The target was a ubiquitin-like domain-containing protein from Guillardia theta.

Target sequence: MPAESDPKRAKAEANLYPEHTWAANHPNPITVKVLVPKEEVNSKFNFNGQTVMLNSIATNCTIKDLKDKLTSYLGGLPANKMKLSTVKIGVLKDNMSIAYYNFLEGENLMVGMKERGGRK

Starting minibinder: SEEEEEEESEEDREEIREGRDELIEYLKENGIFDKEMMKYLTEDDFDNLLILYRFLRSTEDEKFRRELIEAIRYIIRRAKERMREARRRRQ

Folding the sequences together gives this model.
């Protein structure tokens, strides 16, 4: 269980309100702002420094769902090659919802690409 | 024409190296690089550093830049804490 084997990441997530409590207290859909870095060389996936506004995001929307919505904005970048992160938490897990992460209206997410596997 | 072929192959390899090298150079320029400390970064830490750095080089929003710098320094501090703990256990 990789997330549980990193105690500092587990502590950051443990400071969140429980998902069901957050969802009950924040029932309205939100706008999520996805910040895209600017790459001057090889902007293959439309990394032009823009902000993608994802409106009407329901509290049970998963990180995977957000990635799927981003594909068309990012030159067809497949969701399985994306990483989404926040400054506070770091890289977000695909199967968790925005309520799990306690997102508020206008939450800023950063997008990046997965590094290649095979690290030693 | 041979330079074009070599340039294409080198471009692929340099893209991989450039991202990592640029991050390391940033850390050195800001006095927070330590070669031994880098061994105490987790894979998630390194991926987070790369994302944070890419935004830092491309954004002009000063409030966001400060947040990015703070996040980078926090990750580095955590790695240094792991290194110090390892040193104490060797006593």
């Amino acid at each position: 269980m990789p997330a549980e084997s990193d105690p500092k990441r587990a502590k950051a997530e443990a400071n969140l309100y429980p998902e069901h409590t957050w969802a009950a207290n924040h029932p309205n859909p939100i706008t999520v702002k996805v910040l895209v870095p600017k790459e001057e060389v090889n902007s293959k996936f439309n990394f032009n420094g823009q902000t993608v506004m994802l409106n009407s995001i329901a509290t049970n929307c998963t990180i995977k769902d957000l990635k799927d919505k981003l594909t068309s904005y990012l030159g067809g970048l497949p969701a399985n090659k994306m990483k989404l992160s926040t400054v506070k938490i770091g890289v977000l897990k695909d199967n968790m919802s925005i309520a799990y992460y306690n997102f508020l209206e206008g939450e800023n997410l950063m997008v990046g690409m997965k590094e290649r596997g095979g690290r030693k | 024409s041979e330079e074009e072929e070599e340039e294409e192959s080198e471009e692929d390899r340099e893209e991989i190296r450039e991202g990592r090298d640029e991050l390391i150079e940033y850390l050195k320029e800001n006095g927070i690089f330590d070669k031994e400390m880098m061994k105490y970064l987790t894979e998630d830490d390194f991926d987070n550093l790369l994302i944070l750095y890419r935004f830092l080089r491309s954004t002009e929003d000063e409030k966001f830049r400060r947040e990015l710098i703070e996040a980078i320094r926090y990750i580095i501090r955590r790695a240094k804490e792991r290194m110090r703990e390892a040193r104490r256990r060797r006593q």

All structures and binding outcomes here were computational predictions, not measurements.

Variant 1 made N48Y and L50R in binder helix 3. N48 had rested on target G90 and hydrogen-bonded to the V91 backbone, while L50 grazed target E115. When both entered the starting design, predicted binding weakened. No reliable pose emerged to explain why, and the starting design remained the parent, the best design so far.

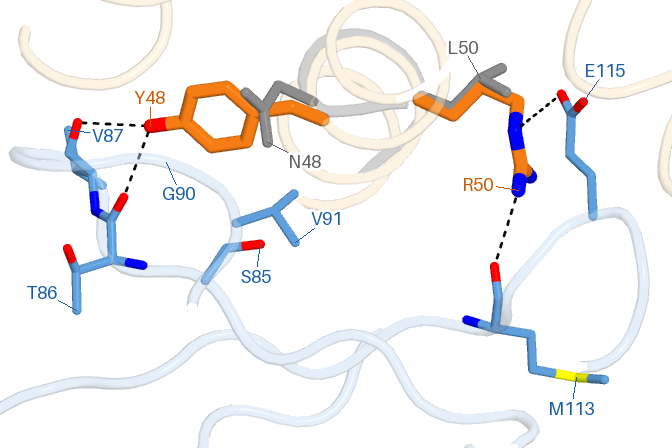
N48Y and L50R near target G90, V91 and E115, with old side chains gray, new ones orange and target residues blue. Throughout, dashed lines are the polar contacts of just the one model drawn; the text goes by what most predictions agree on, which may be fewer bonds.

Variant 2 made I51A and F55K in helix 3. Both original residues had touched target M110, and F55 also covered target L35, V36 and P37. The pair was a large loss for predicted binding and was dropped. The binder could not be placed with confidence. Shrinking one hydrophobic side chain and charging another probably left this nonpolar patch poorly covered.

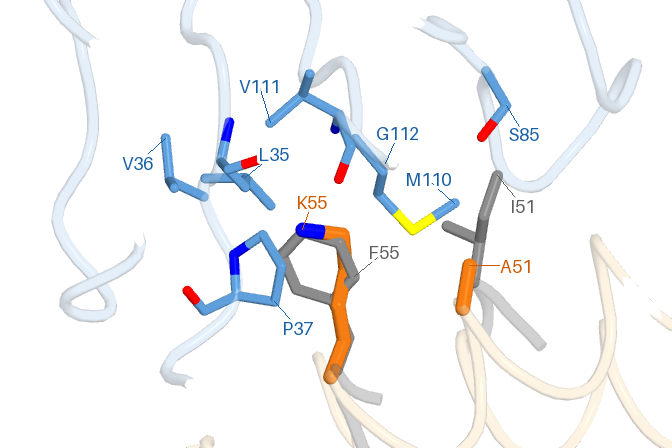
F55K and I51A laid onto the parent's pose, near target L35, V36, P37 and M110.

Variant 3 paired N48Y, beside target G90 and V91, with R54M, which replaced a helix 3 arginine salt-bridged to target E39. Together they disfavored modelled binding and were discarded. In a shifted pose, Y48 met target S85, G90 and V91 and hydrogen-bonded to the T86 and V87 backbone, while M54 lay on target P37. These contacts may not have repaid the loss of arginine, though neither substitution was tested alone.

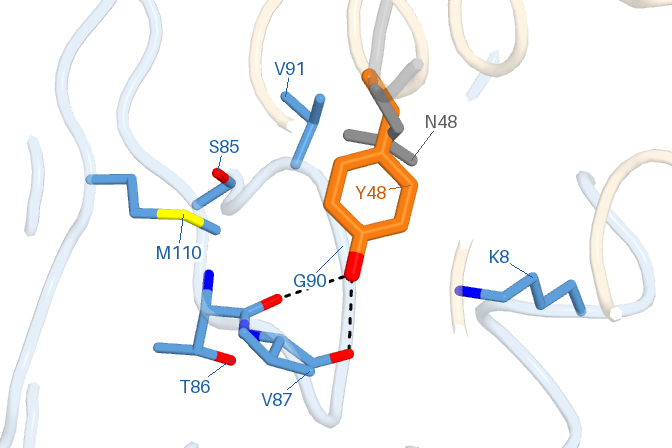
N48Y among target S85, T86, V87, G90 and V91.

Variant 4 made E4D and E8Y in the binder's N-terminal loop, where neither glutamate had held a steady target contact. With both introduced, predicted binding improved, and this became the parent. Y8 packed against target K81, M113 and R116 and hydrogen-bonded to the K114 backbone, while D4 stayed free. The pose shifted, adding salt bridges from binder D12 to target K44 and binder D44 to target K83. The ring plausibly supplied a new anchor, since methionine and the long stems of lysine and arginine suit aromatic packing.

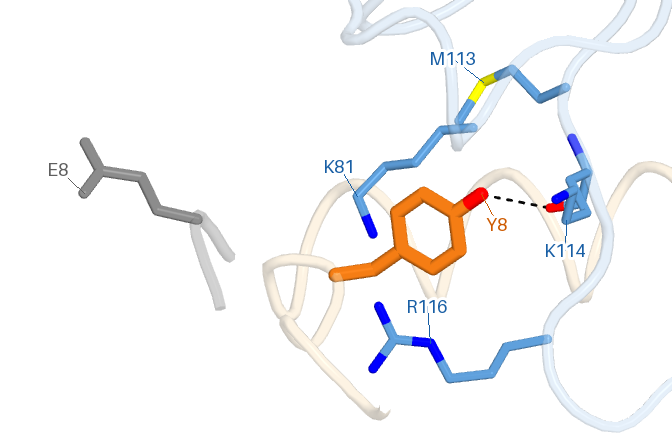
E8Y near target K81, M113, K114 and R116, with the old binder laid onto the new pose.

Variant 5 made E15D and F55W. In helix 1, E15 had sat near the like-charged target E39, while F55 covered target L35, V36, P37 and M110. The combination was a heavy loss for computed binding and was not kept. No dependable pose was obtained, so it remained a guess that tryptophan was too bulky for the patch.

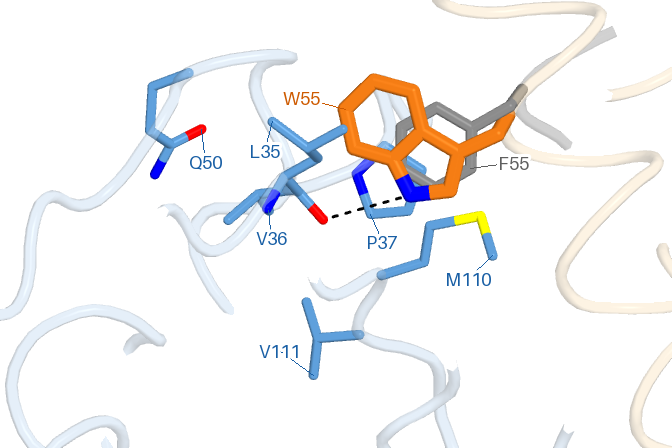
F55W beside target L35, V36, P37 and M110.

Variant 6 made E15F and R78E. E15 had faced target E39, and R78 in helix 4 had formed a salt bridge with target D6 while lying against the like-charged target K8. These substitutions favored predicted binding and were carried forward. F15 settled against target E39, F47 and M113, E78 had no lasting contact, and binder R57 gained a salt bridge to target E39. Trading repulsion for aromatic packing probably helped, although removing the arginine beside target K8 may also have contributed.

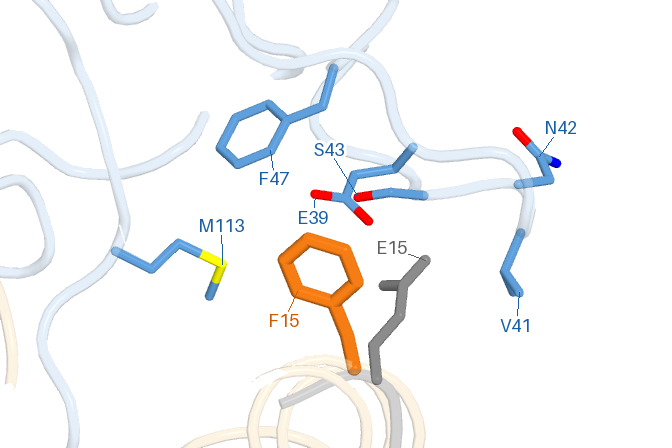
E15F with target E39, F47 and M113.

Variant 7 made N48Y and F55H. In this parent, N48 hydrogen-bonded to target S85 and touched V91, and F55 still covered the patch around target L35 and M110. When the pair was introduced, modelled binding weakened sharply, so the parent stayed. Y48 touched target R9, S85, G90 and V91 and bonded to the T86 and V87 backbone. H55 kept the phenylalanine's partners and added a hydrogen bond to the target L35 backbone. The contacts alone did not explain the loss, but burying a polar ring on a nonpolar surface may have been costly.

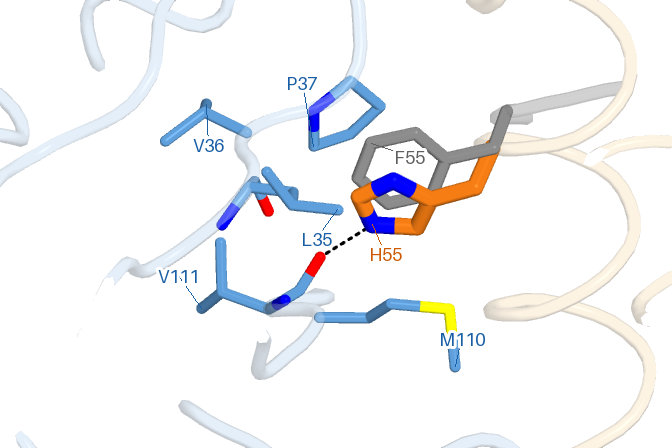
F55H beside target L35, V36, P37 and M110.

Variant 8 made L50A and R57F in helix 3. L50 had only brushed target E115, whereas R57 had paired with target E39. This was a large loss for predicted binding and was set aside. The pose moved, with A50 against target E115, F57 lacking a steady partner, and binder D44 and I51 parting from target V91 and G112, respectively. The missing salt bridge was a plausible cause, though the smaller residue at position 50 could also have unsettled the helix's placement.

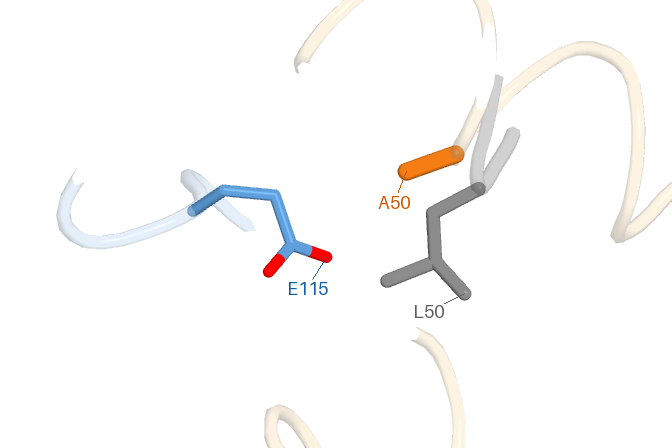
L50A next to target E115.

Variant 9 made E5P in the N-terminal loop and S58L in helix 3. E5 had skimmed target R116, and S58 had rested on target K38. Their influence on computed binding was neutral, and the parent was retained. P5 packed against target R116 and L58 against target K38, suggesting that these sites tolerated nonpolar replacements without rewarding them.

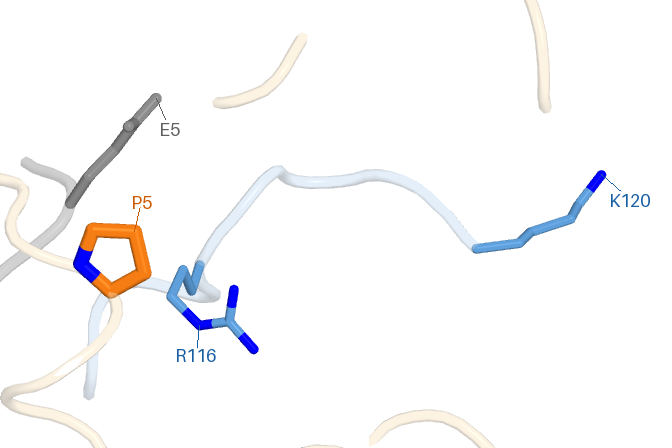
E5P near target R116 and K120.

Variant 10 made D47P and R54K in helix 3. D47 had formed a salt bridge with target K83 and a hydrogen bond to the E115 backbone. R54 had touched target P37 and paired with E39. Introducing both weakened predicted binding, and neither was kept. P47 retained only packing on target K83, while K54 preserved the salt bridge but lost target P37. Proline removed polar contacts and probably strained the helix, and lysine may have been an incomplete substitute for arginine.

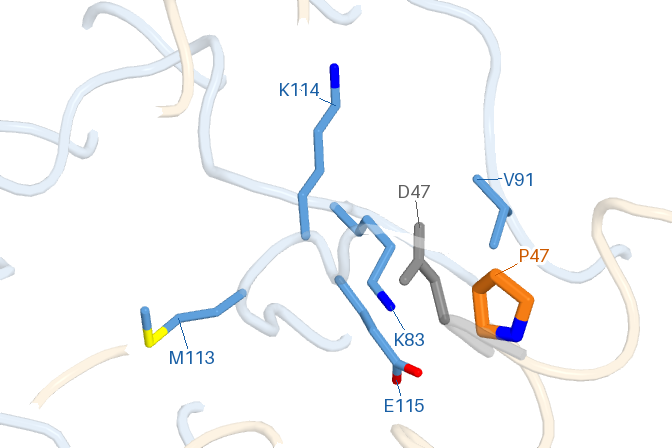
D47P near target K83, V91 and E115.

Variant 11 made E5Q, at the loop position grazing target R116, and K39D, at a helix 2 position without steady target contact. The pair was binding-neutral in the prediction and was not adopted. Neither new residue engaged the target consistently, which probably explained why the charge changes mattered little.

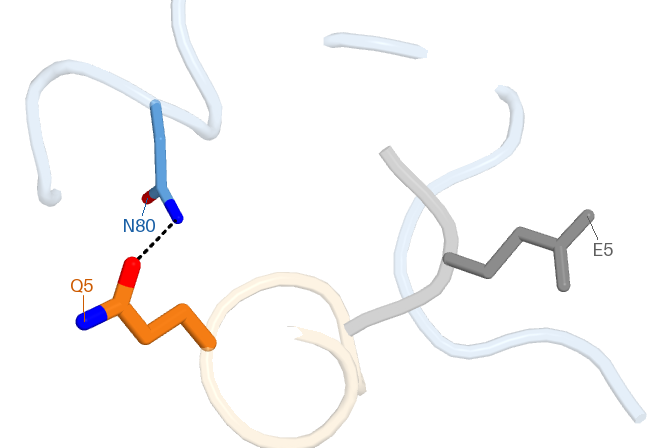
E5Q near target N80, with the old binder laid onto the new pose.

Variant 12 made D12E and E22R in helix 1. D12 had paired with target K44 and leaned on F45, while E22 had no regular partner. The substitutions favored modelled binding, giving a new parent. E12 kept target F45, reached M113 and moved its salt bridge to K81, while R22 made no steady contact. Glutamate's extra methylene likely gave useful reach, although an indirect effect of R22 could not be excluded.

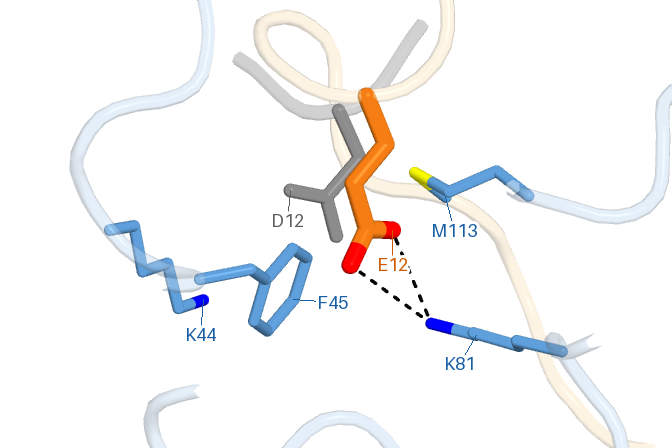
D12E among target K44, F45, K81 and M113.

Variant 13 made S1P at the binder's unengaged N-terminus and Y74W in helix 4, where tyrosine had touched target D6. With these in place, predicted binding was essentially unchanged, and the parent stood. P1 remained free and W74 lay on target A10, apparently exchanging one peripheral contact for another.

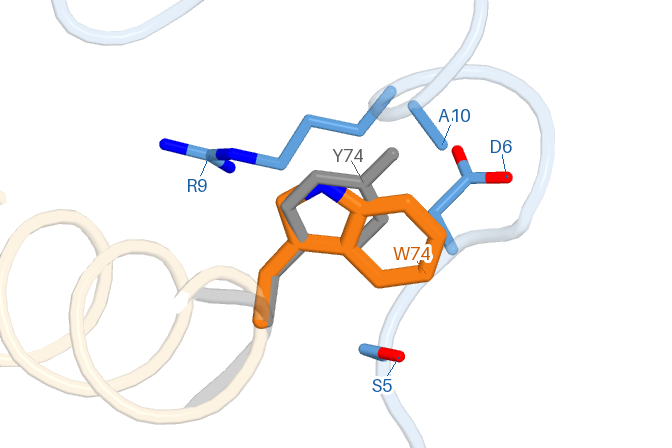
Y74W near target S5, D6, R9 and A10.

Variant 14 made D45Q and R54Q in helix 3. D45 had lacked a stable contact, while R54 had held its salt bridge to target E39. The pair was a loss for computed binding and was dropped. Q45 stayed unengaged, and Q54 touched target P37 and hydrogen-bonded to E39. Binder R22 picked up a salt bridge to target E39, but binder Y8 lost target M113. A neutral amide seemed a poorer partner for the carboxylate than arginine had been.

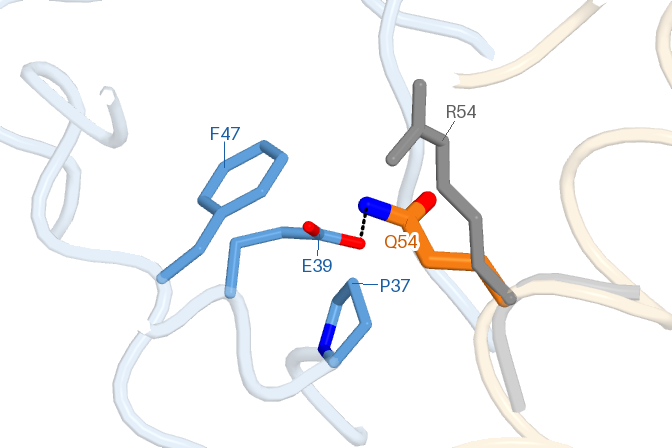
R54Q with target P37, E39 and F47.

Variant 15 repeated N48Y and F55H on the newer parent, where N48 lay on target G90 and V91, and F55 on target L35, V36, P37 and M110. They disfavored predicted binding, less severely than before, and were discarded. H55 kept the same partners and Y48 again reached the target T86 and V87 backbone, but binder D44 lost target V91 and binder I51 lost target G112. Either histidine's polarity or tyrosine's bulk could have been responsible.

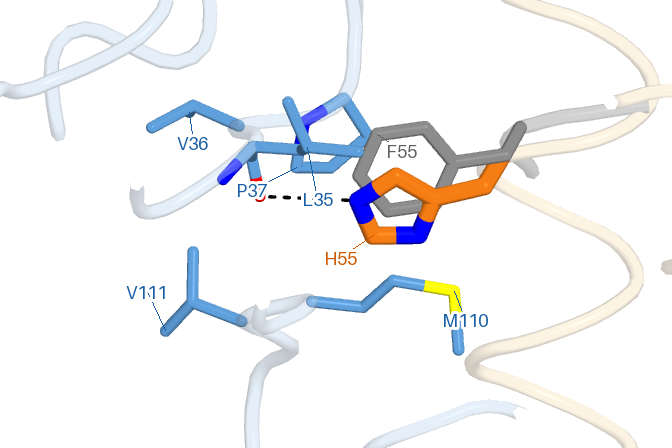
F55H with target L35, V36, P37, M110 and V111.

Variant 16 made E3L in the N-terminal loop and E43D in helix 3. E3 had formed a salt bridge with target K114, and E43 had scarcely reached target R116. When both were introduced, modelled binding stayed about the same, and the parent was kept. Neither new residue held a target contact, suggesting that the loop's salt bridge was dispensable.

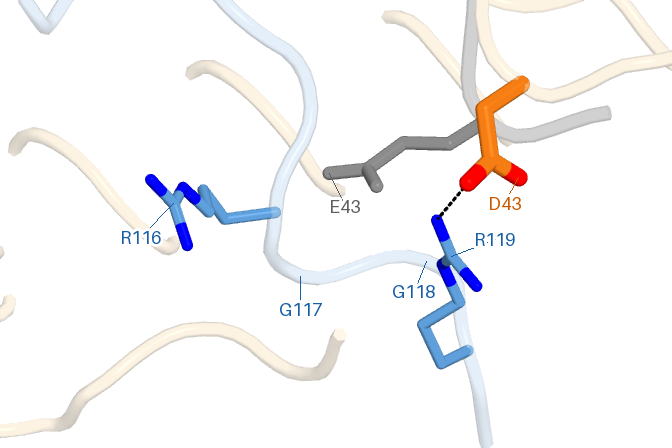
E43D near target R116, G117, G118 and R119.

The best design was variant 12, carrying E4D, E8Y, D12E, E15F, E22R and R78E. It was predicted to bind far better than the starting design, with a confidently modelled interface.

Final sequence: SEEDEEEYSEEEREFIREGRDRLIEYLKENGIFDKEMMKYLTEDDFDNLLILYRFLRSTEDEKFRRELIEAIRYIIREAKERMREARRRRQ

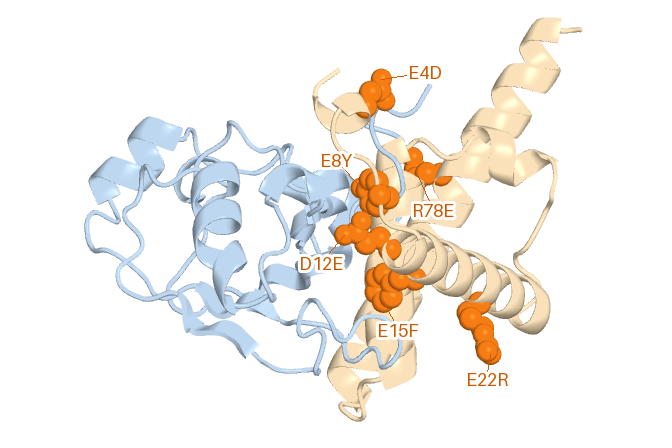
The final complex, with the target pale blue, the binder pale orange and side chains that differ from the start as orange spheres.

Overall, the predictions favored a hydrophobic center, with binder I51, L52, F55 and F64 around target M110, and F55 extending over target L35 to P37. Charged binder residues flanked it: acidic D44 and D47 against target K83, and arginines at 54 and 57 against target E39. The predicted gains came with added contacts around target M113, from aromatic residues at binder positions 8 and 15 and a glutamate at 12 that reached target K81. Because substitutions came in pairs, these individual roles remained inferences.

The predictions disfavored variants that put a charged, polar or larger side chain at binder position 55, replaced either arginine, put proline at 47, or trimmed 50 or 51 to alanine. Tyrosine at 48 appeared only in variants predicted to bind more weakly, despite its added contacts. The substitutions tried at binder positions 1, 3, 5, 39, 43, 58 and 74 made little predicted difference.